User: The target is the palmitoyl-protein thioesterase ABHD10.

Target sequence: MEPLRIFIHGLESNNQGTKAVYFRENFPGMLTPNFPGPLEDRMATLCSLLSGKGDIILVGSSFGGLMASIFAMDNEPRVKRLILLAPAINLMEFSPYRERSISTPVHIYHGRQDDVIPIEEVQRVAVRVFSNHTFHAVDDDHYLHRTFETIEWPLLLA

Starting binder: GFREEIEELRRRREELLAEARAVDPEAAFSLGSALGSFLRRRREGASAEDEDTDEPLSLFFAYLNSFEETHPELARRLAEIAERGRQL

Structure prediction before any mutation:
């Protein structure tokens, strides 16, 4: 049985953004839903879409990385793998989760030149909450313009 | 002119963040990074390649929302810098 794959876009993006289009076009069946509104509404939508599902692979970008991380922290047995692109896990909404750790396989890609979300803050959080993570510090900006299409997505989404 | 106004906002940002660091250094770091990125992009022009062009400003307000609960006057002053930069 194939894992359920979902991409979660960032705060000022939608499912017509460059990354969402990439996943929709290259991975048939991958969910690229639209997440409007505040975090509470976005999380309710996410939980509804994934209700009753297991073996889930989540890809989250920026604010969508925060959403994916929250979901994984609250639903560890259901999550096969977590891929985070410049995740906003330094936001205070993630603070309740910083006292716990999950062993989910996590891959984090973050630009060393990210001037929106400082890489050092994300590294600090990841060490505390993701005991089984690989941190890919890359020569890139917040949007991962150089890196995104170089990532071996067929491997990470398998 | 426009450049001088942006540079004045960047200077005001540094002064207010020094105050914010004294009361909440972690919040100040996140607020400063996002606001600084926004003002830099205003001065230099935004990249046309990214669909998330307003994201630094939106993340700044996300960080600010939590800071406002504990330090509302500093938050208001930081918000004024962001709003002024948006209007330029």
């Amino acid at each position: 049985m194939e894992p359920l794959r979902i991409f979660i876009h960032g705060l000022e993006s939608n499912n017509q953004g460059t990354k969402a289009v990439y996943f929709r076009e290259n991975f048939p069946g991958m969910l690229t839903p639209n997440f409007p509104g505040p975090l509470e509404d976005r999380m309710a939508t996410l939980c509804s879409l994934l209700s009753g599902k297991g073996d889930i692979i989540l890809v989250g970008s920026s604010f969508g990385g925060l959403m994916a991380s929250i979901f994984a922290m609250d639903n560890e047995p259901r999550v096969k793998r977590l891929i985070l692109l410049a995740p906003a896990i330094n936001l205070m909404e993630f603070s309740p989760y910083r006292e716990r750790s999950i062993s989910t396989p996590v891959h984090i890609y973050h630009g060393r030149q990210d001037d929106v979300i400082p890489i050092e803050e994300v590294q600090r959080v990841a060490v505390r909450v993701f005991s089984n993570h690989t941190f890919h510090a890359v020569d890139d900006d917040h949007y991962l313009h150089r890196t995104f299409e170089t990532i071996e997505w067929p491997l990470l989404l398998a | 002119g426009f450049r001088e106004e942006i540079e004045e906002l960047r200077r005001r940002r540094e002064e207010l963040l020094a105050e914010a660091r004294a009361v909440d250094p972690e919040a100040a770091f996140s607020l400063g990074s996002a606001l600084g990125s926004f003002l830099r992009r205003r001065r230099e022009g935004a990249s046309a390649e990214d669909e998330d062009t307003d994201e630094p400003l939106s993340l700044f307000f996300a960080y600010l929302n939590s800071f406002e609960e504990t330090h509302p006057e500093l938050a208001r002053r930081l918000a004024e810098i962001a709003e002024r930069g948006r209007q330029l």

All structures and effects of sequence changes here are computed predictions, not measurements.

How does the binder's D52E mutant stack up against the starting design?

Reply: Ahead of it in predicted binding, so it becomes the running best. In the binder's third helix, D52 only grazes the target's E12, S13 and Y143. E52 rests against Y143, makes a backbone hydrogen bond with it, and hydrogen-bonds to the target's H145. The extra methylene probably supplies the reach.

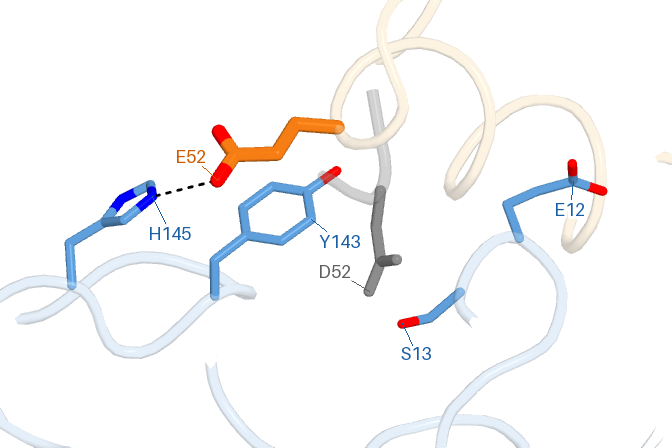
D52E, with the old side chain gray, the new one orange, and target residues E12, S13, Y143 and H145 blue. In every panel, a dashed line is a polar contact in that particular model; the text counts only contacts that most of the models share.

User: Would S37V strengthen the binder's grip?

Reply: No, the predicted grip is far weaker. S37, in the second helix, hydrogen-bonds to the target's D115 and nestles against D115 and V116. The mutant has no reliable placement, perhaps because valine lacks the hydroxyl and adds branched bulk. S37 stays.

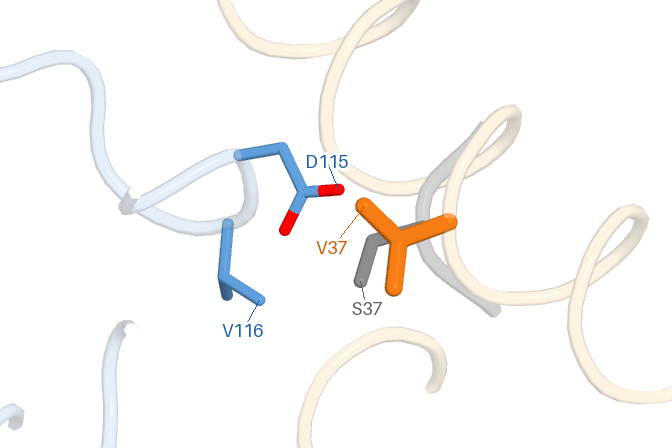
S37V beside the target's D115 and V116.

User: S66F: keep or toss?

Reply: Toss; predicted binding worsens. S66, in the third helix, lies against the target's M92, and so does phenylalanine. A ring might seem a good partner for methionine, and the contacts don't explain the loss.

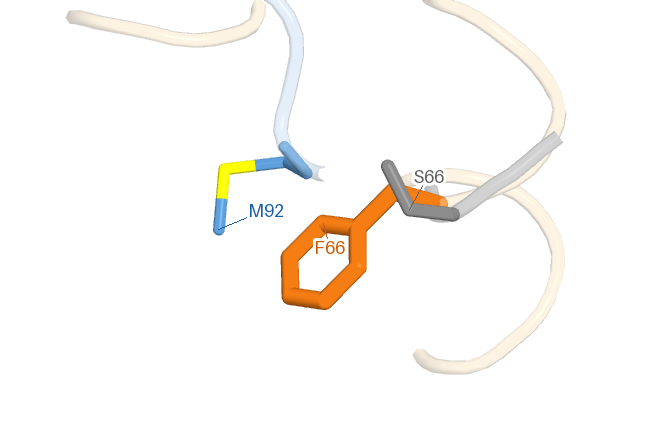
S66F with the target's M92.

User: Is it true that L59W would leave binding unaffected?

Reply: No, binding is expected to drop sharply, so L59 stays. This third-helix leucine makes a hydrophobic contact with the target's I117. With tryptophan, the binder's position becomes uncertain. The double ring is also hydrophobic, but is likely too big for the space.

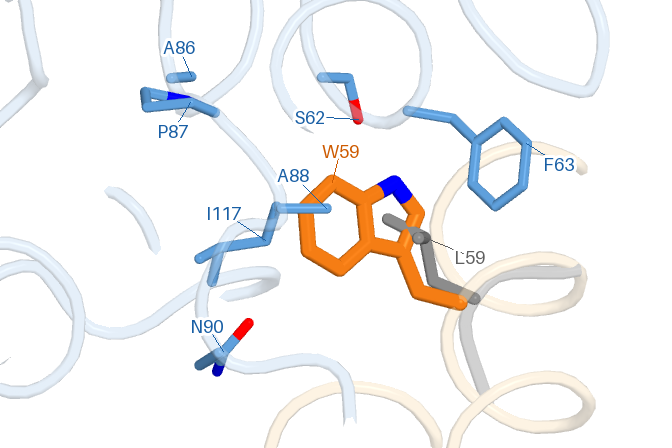
L59W laid onto the earlier design's pose, among target residues including F63, A88, N90 and I117.

User: In which direction does Y63T push binding?

Reply: Steeply downward in the prediction, and the change is dropped. Y63, in the third helix, lies across the target's N90 and L91 and hydrogen-bonds to N90. No dependable complex emerges with threonine, which keeps a hydroxyl but presumably cannot cover the surface the ring does.

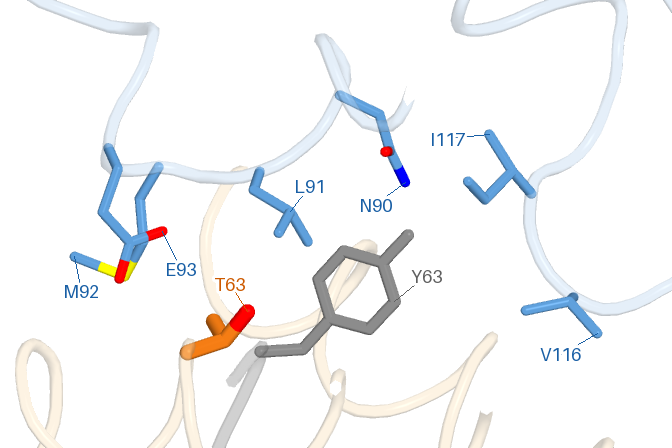
Y63T with target residues including N90 and L91.

User: How does E55D compare with the running best?

Reply: Far behind it in modelled binding. From the third helix, E55 hydrogen-bonds to S62 in a target loop. Aspartate preserves the charge, yet the mutant cannot be placed with confidence, which suggests that the carboxylate needs glutamate's full length. E55 remains.

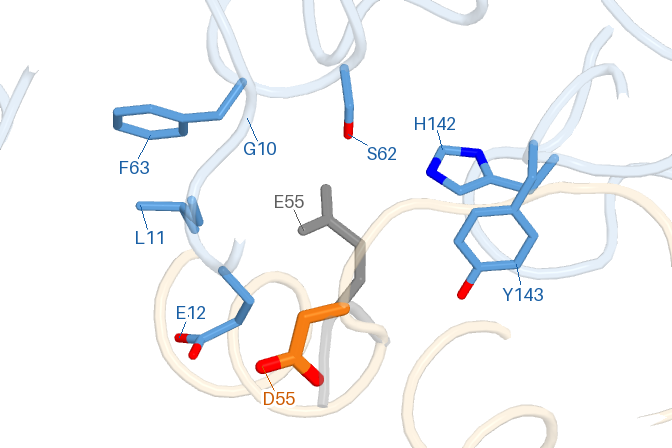
E55D overlaid on the earlier design's pose, with target residues including S62, H142 and Y143.

User: Would S66N tighten the hold on the target?

Reply: No, it loosens the predicted hold. Asparagine touches the target's M92 just as serine does, so again the contacts offer no explanation. Both replacements are larger than serine, which may point to a preference for a small side chain. S66 is retained.

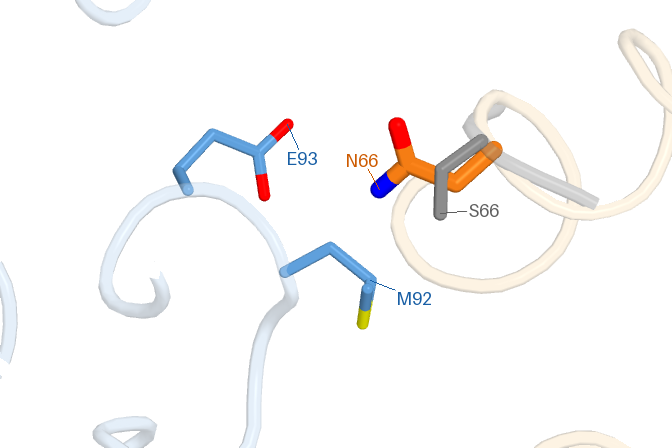
S66N near the target's M92 and E93.

User: Keep or toss E52V, binding-wise?

Reply: Toss; computed binding is much worse. The binder's E52 engages the target's Y143 and H145, whereas valine leaves no trustworthy arrangement to inspect. Glutamate outranks both aspartate and valine here, so length and a polar tip probably both matter.

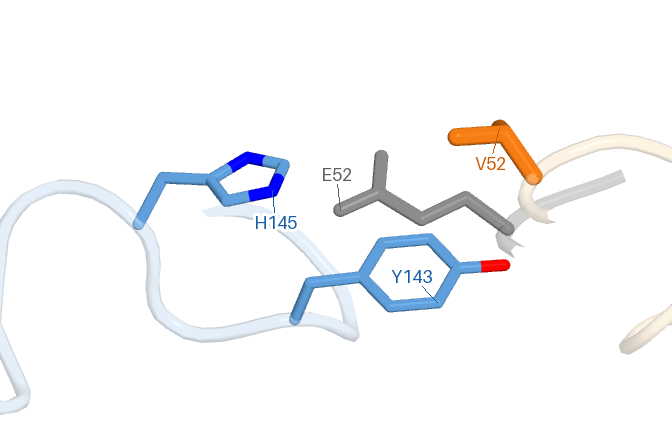
E52V with the target's Y143 and H145.

User: Would binding be unaffected by E55I?

Reply: No, it is predicted to fall a long way, so glutamate stays. Isoleucine's side chain cannot replace the hydrogen bond to the target's S62, and how this mutant would sit is unclear. Together with E55D, this suggests that neither charge nor bulk alone is enough.

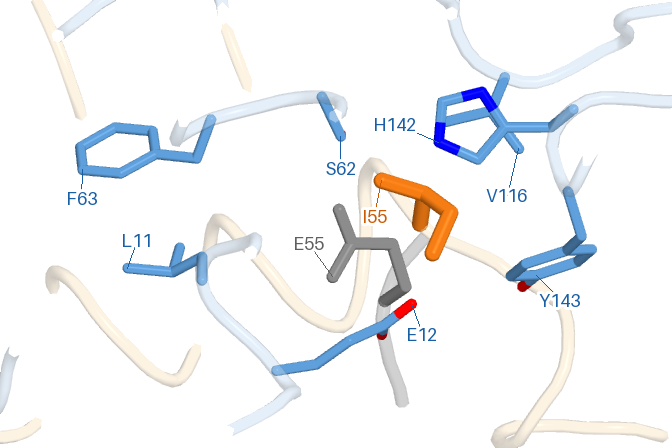
E55I amid target residues including L11, S62, H142 and Y143.

User: Which way does E51V move binding?

Reply: Strongly downward, by prediction, and it is set aside. In the running best, E51 sits early in the third helix, touching the target's E12 and S13 and hydrogen-bonding to S13. The mutant has no well-defined bound position, plausibly because a short, nonpolar side chain cannot serve this polar loop.

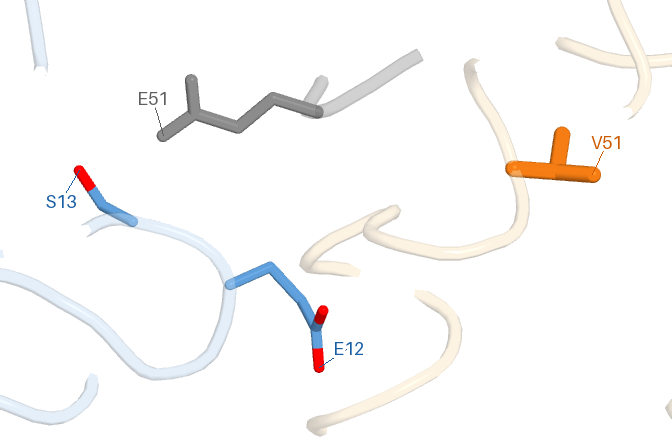
E51V superimposed on the earlier design's pose, with the target's E12 and S13.

User: Where does S33R stand against the running best?

Reply: Far behind on predicted binding, so S33 stays. This second-helix serine fits against the target's P118. Arginine might be expected to suit the acidic residues nearby, but no convincing complex results. The spot may be too tight for so long a side chain.

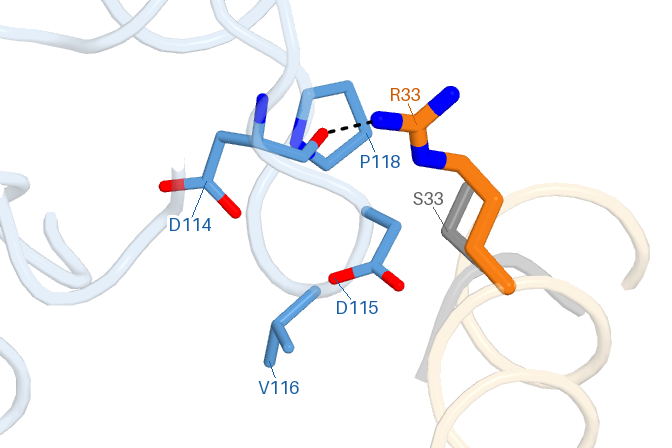
S33R with the target's D114, D115, V116 and P118.

User: Would P56Y give a stronger grip?

Reply: No, the modelled grip weakens greatly. P56, in the third helix, presses against the target's V116, and with tyrosine the binding geometry is unresolved. Proline is often unwelcome in helices, but its compact ring may fit where a large aromatic one cannot. P56 is kept.

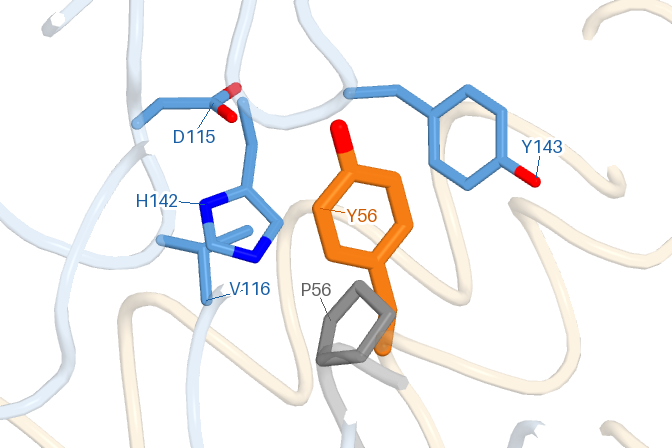
P56Y with the target's D115, V116, H142 and Y143.

User: Is N65R one to keep or toss?

Reply: Keep; predicted binding improves greatly, making D52E+N65R the running best. In the third helix, N65 hardly reaches the target's E93, while R65 forms a salt bridge with it. Arginine's length and positive charge probably account for the gain, which comes even though the binder's S66 loses contact with the target's M92.

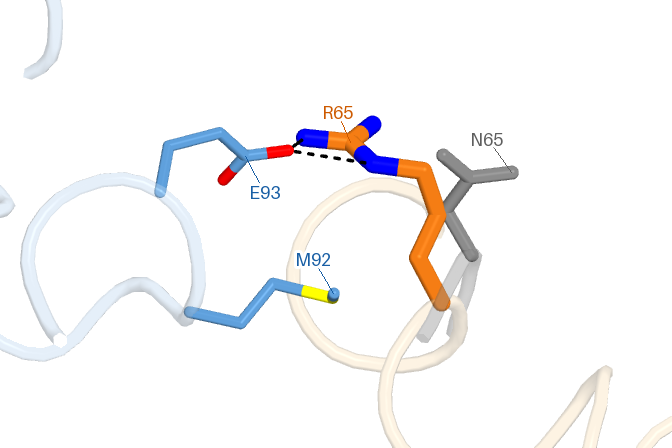
N65R beside the target's M92 and E93.

User: Is it true that D54R would make no difference to binding?

Reply: No, computed binding rises sharply, and D52E+N65R+D54R becomes the running best. D54, in the third helix, sits against the target's E12, bringing like charges together. R54 keeps that contact, forms a salt bridge with E12 and hydrogen-bonds to its backbone. Turning repulsion into attraction is the likely benefit. Nearby, the binder's E51 gains contact and a hydrogen bond with the target's S13, while the binder's E55 loses a hydrogen bond to the E12 backbone.

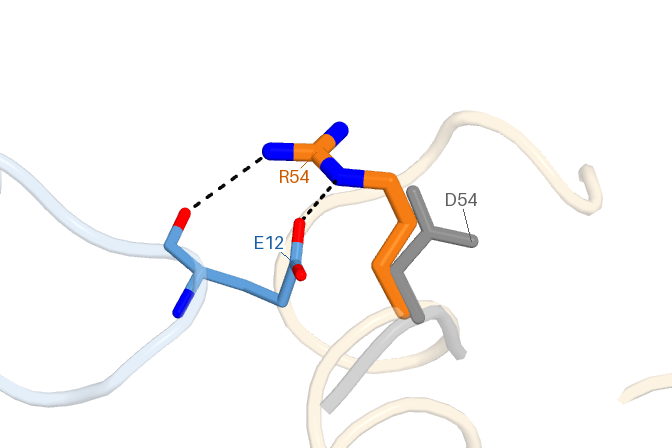
D54R with the target's E12.

User: In which direction does Y63F push binding?

Reply: Nowhere; predicted binding stays about level, and the running best keeps Y63. Phenylalanine still covers the target's N90 and L91 but loses the hydrogen bond to N90. The binder's E55 also trades its hydrogen bond with the target's H142 for one with the target's E12 backbone. Set beside Y63T, this implies that the ring matters more than the hydroxyl.

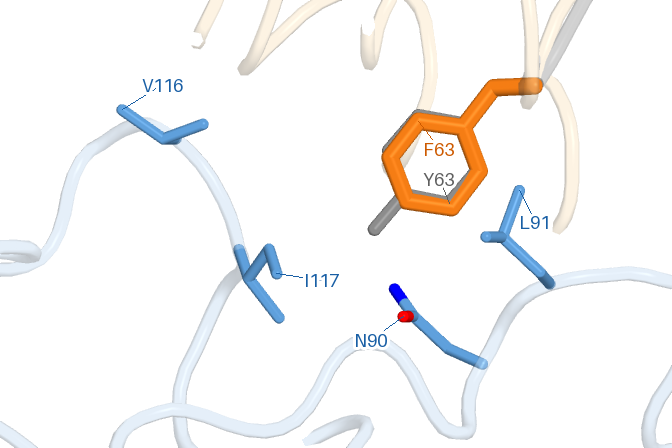
Y63F with the target's N90, L91, V116 and I117.

User: Which design is best overall?

Reply: D52E+D54R+N65R, which has a confidently modelled interface and is predicted to bind far better than the start.

Final binder: GFREEIEELRRRREELLAEARAVDPEAAFSLGSALGSFLRRRREGASAEDEETREPLSLFFAYLRSFEETHPELARRLAEIAERGRQL

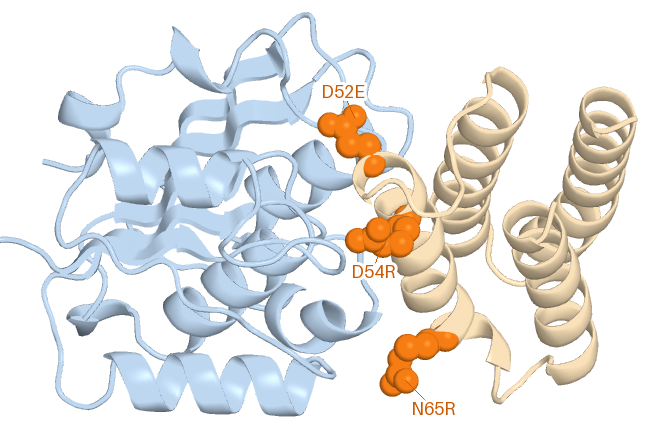
The final complex, with the target pale blue, the binder pale orange, and the side chains changed by D52E+D54R+N65R as orange spheres.

User: What does this target want from a binder?

Reply: The predictions favor arginines at binder positions 54 and 65, facing the target's acidic E12 and E93. They also favor glutamates at 51, 52 and 55, long enough to hydrogen-bond with target loops: the first with S13, the second with Y143 and H145, and the third with S62 and H142.

For packing, they favor a compact proline at 56 against the target's V116, leucine at 59 against its L11 and I117, and an aromatic ring at 63 over its N90 and L91. Serine is preferred to the replacements tried at 33, 37 and 66. The binder's E26 and R40 form modelled salt bridges with the target's R98 and D115, though no mutant tests them.

The predictions argue against bulky side chains at binder positions 33, 56, 59 and 66, branched nonpolar ones at 37, 51, 52 and 55, a shorter acid at 52 or 55, a negative charge at 54, and losing the ring at 63.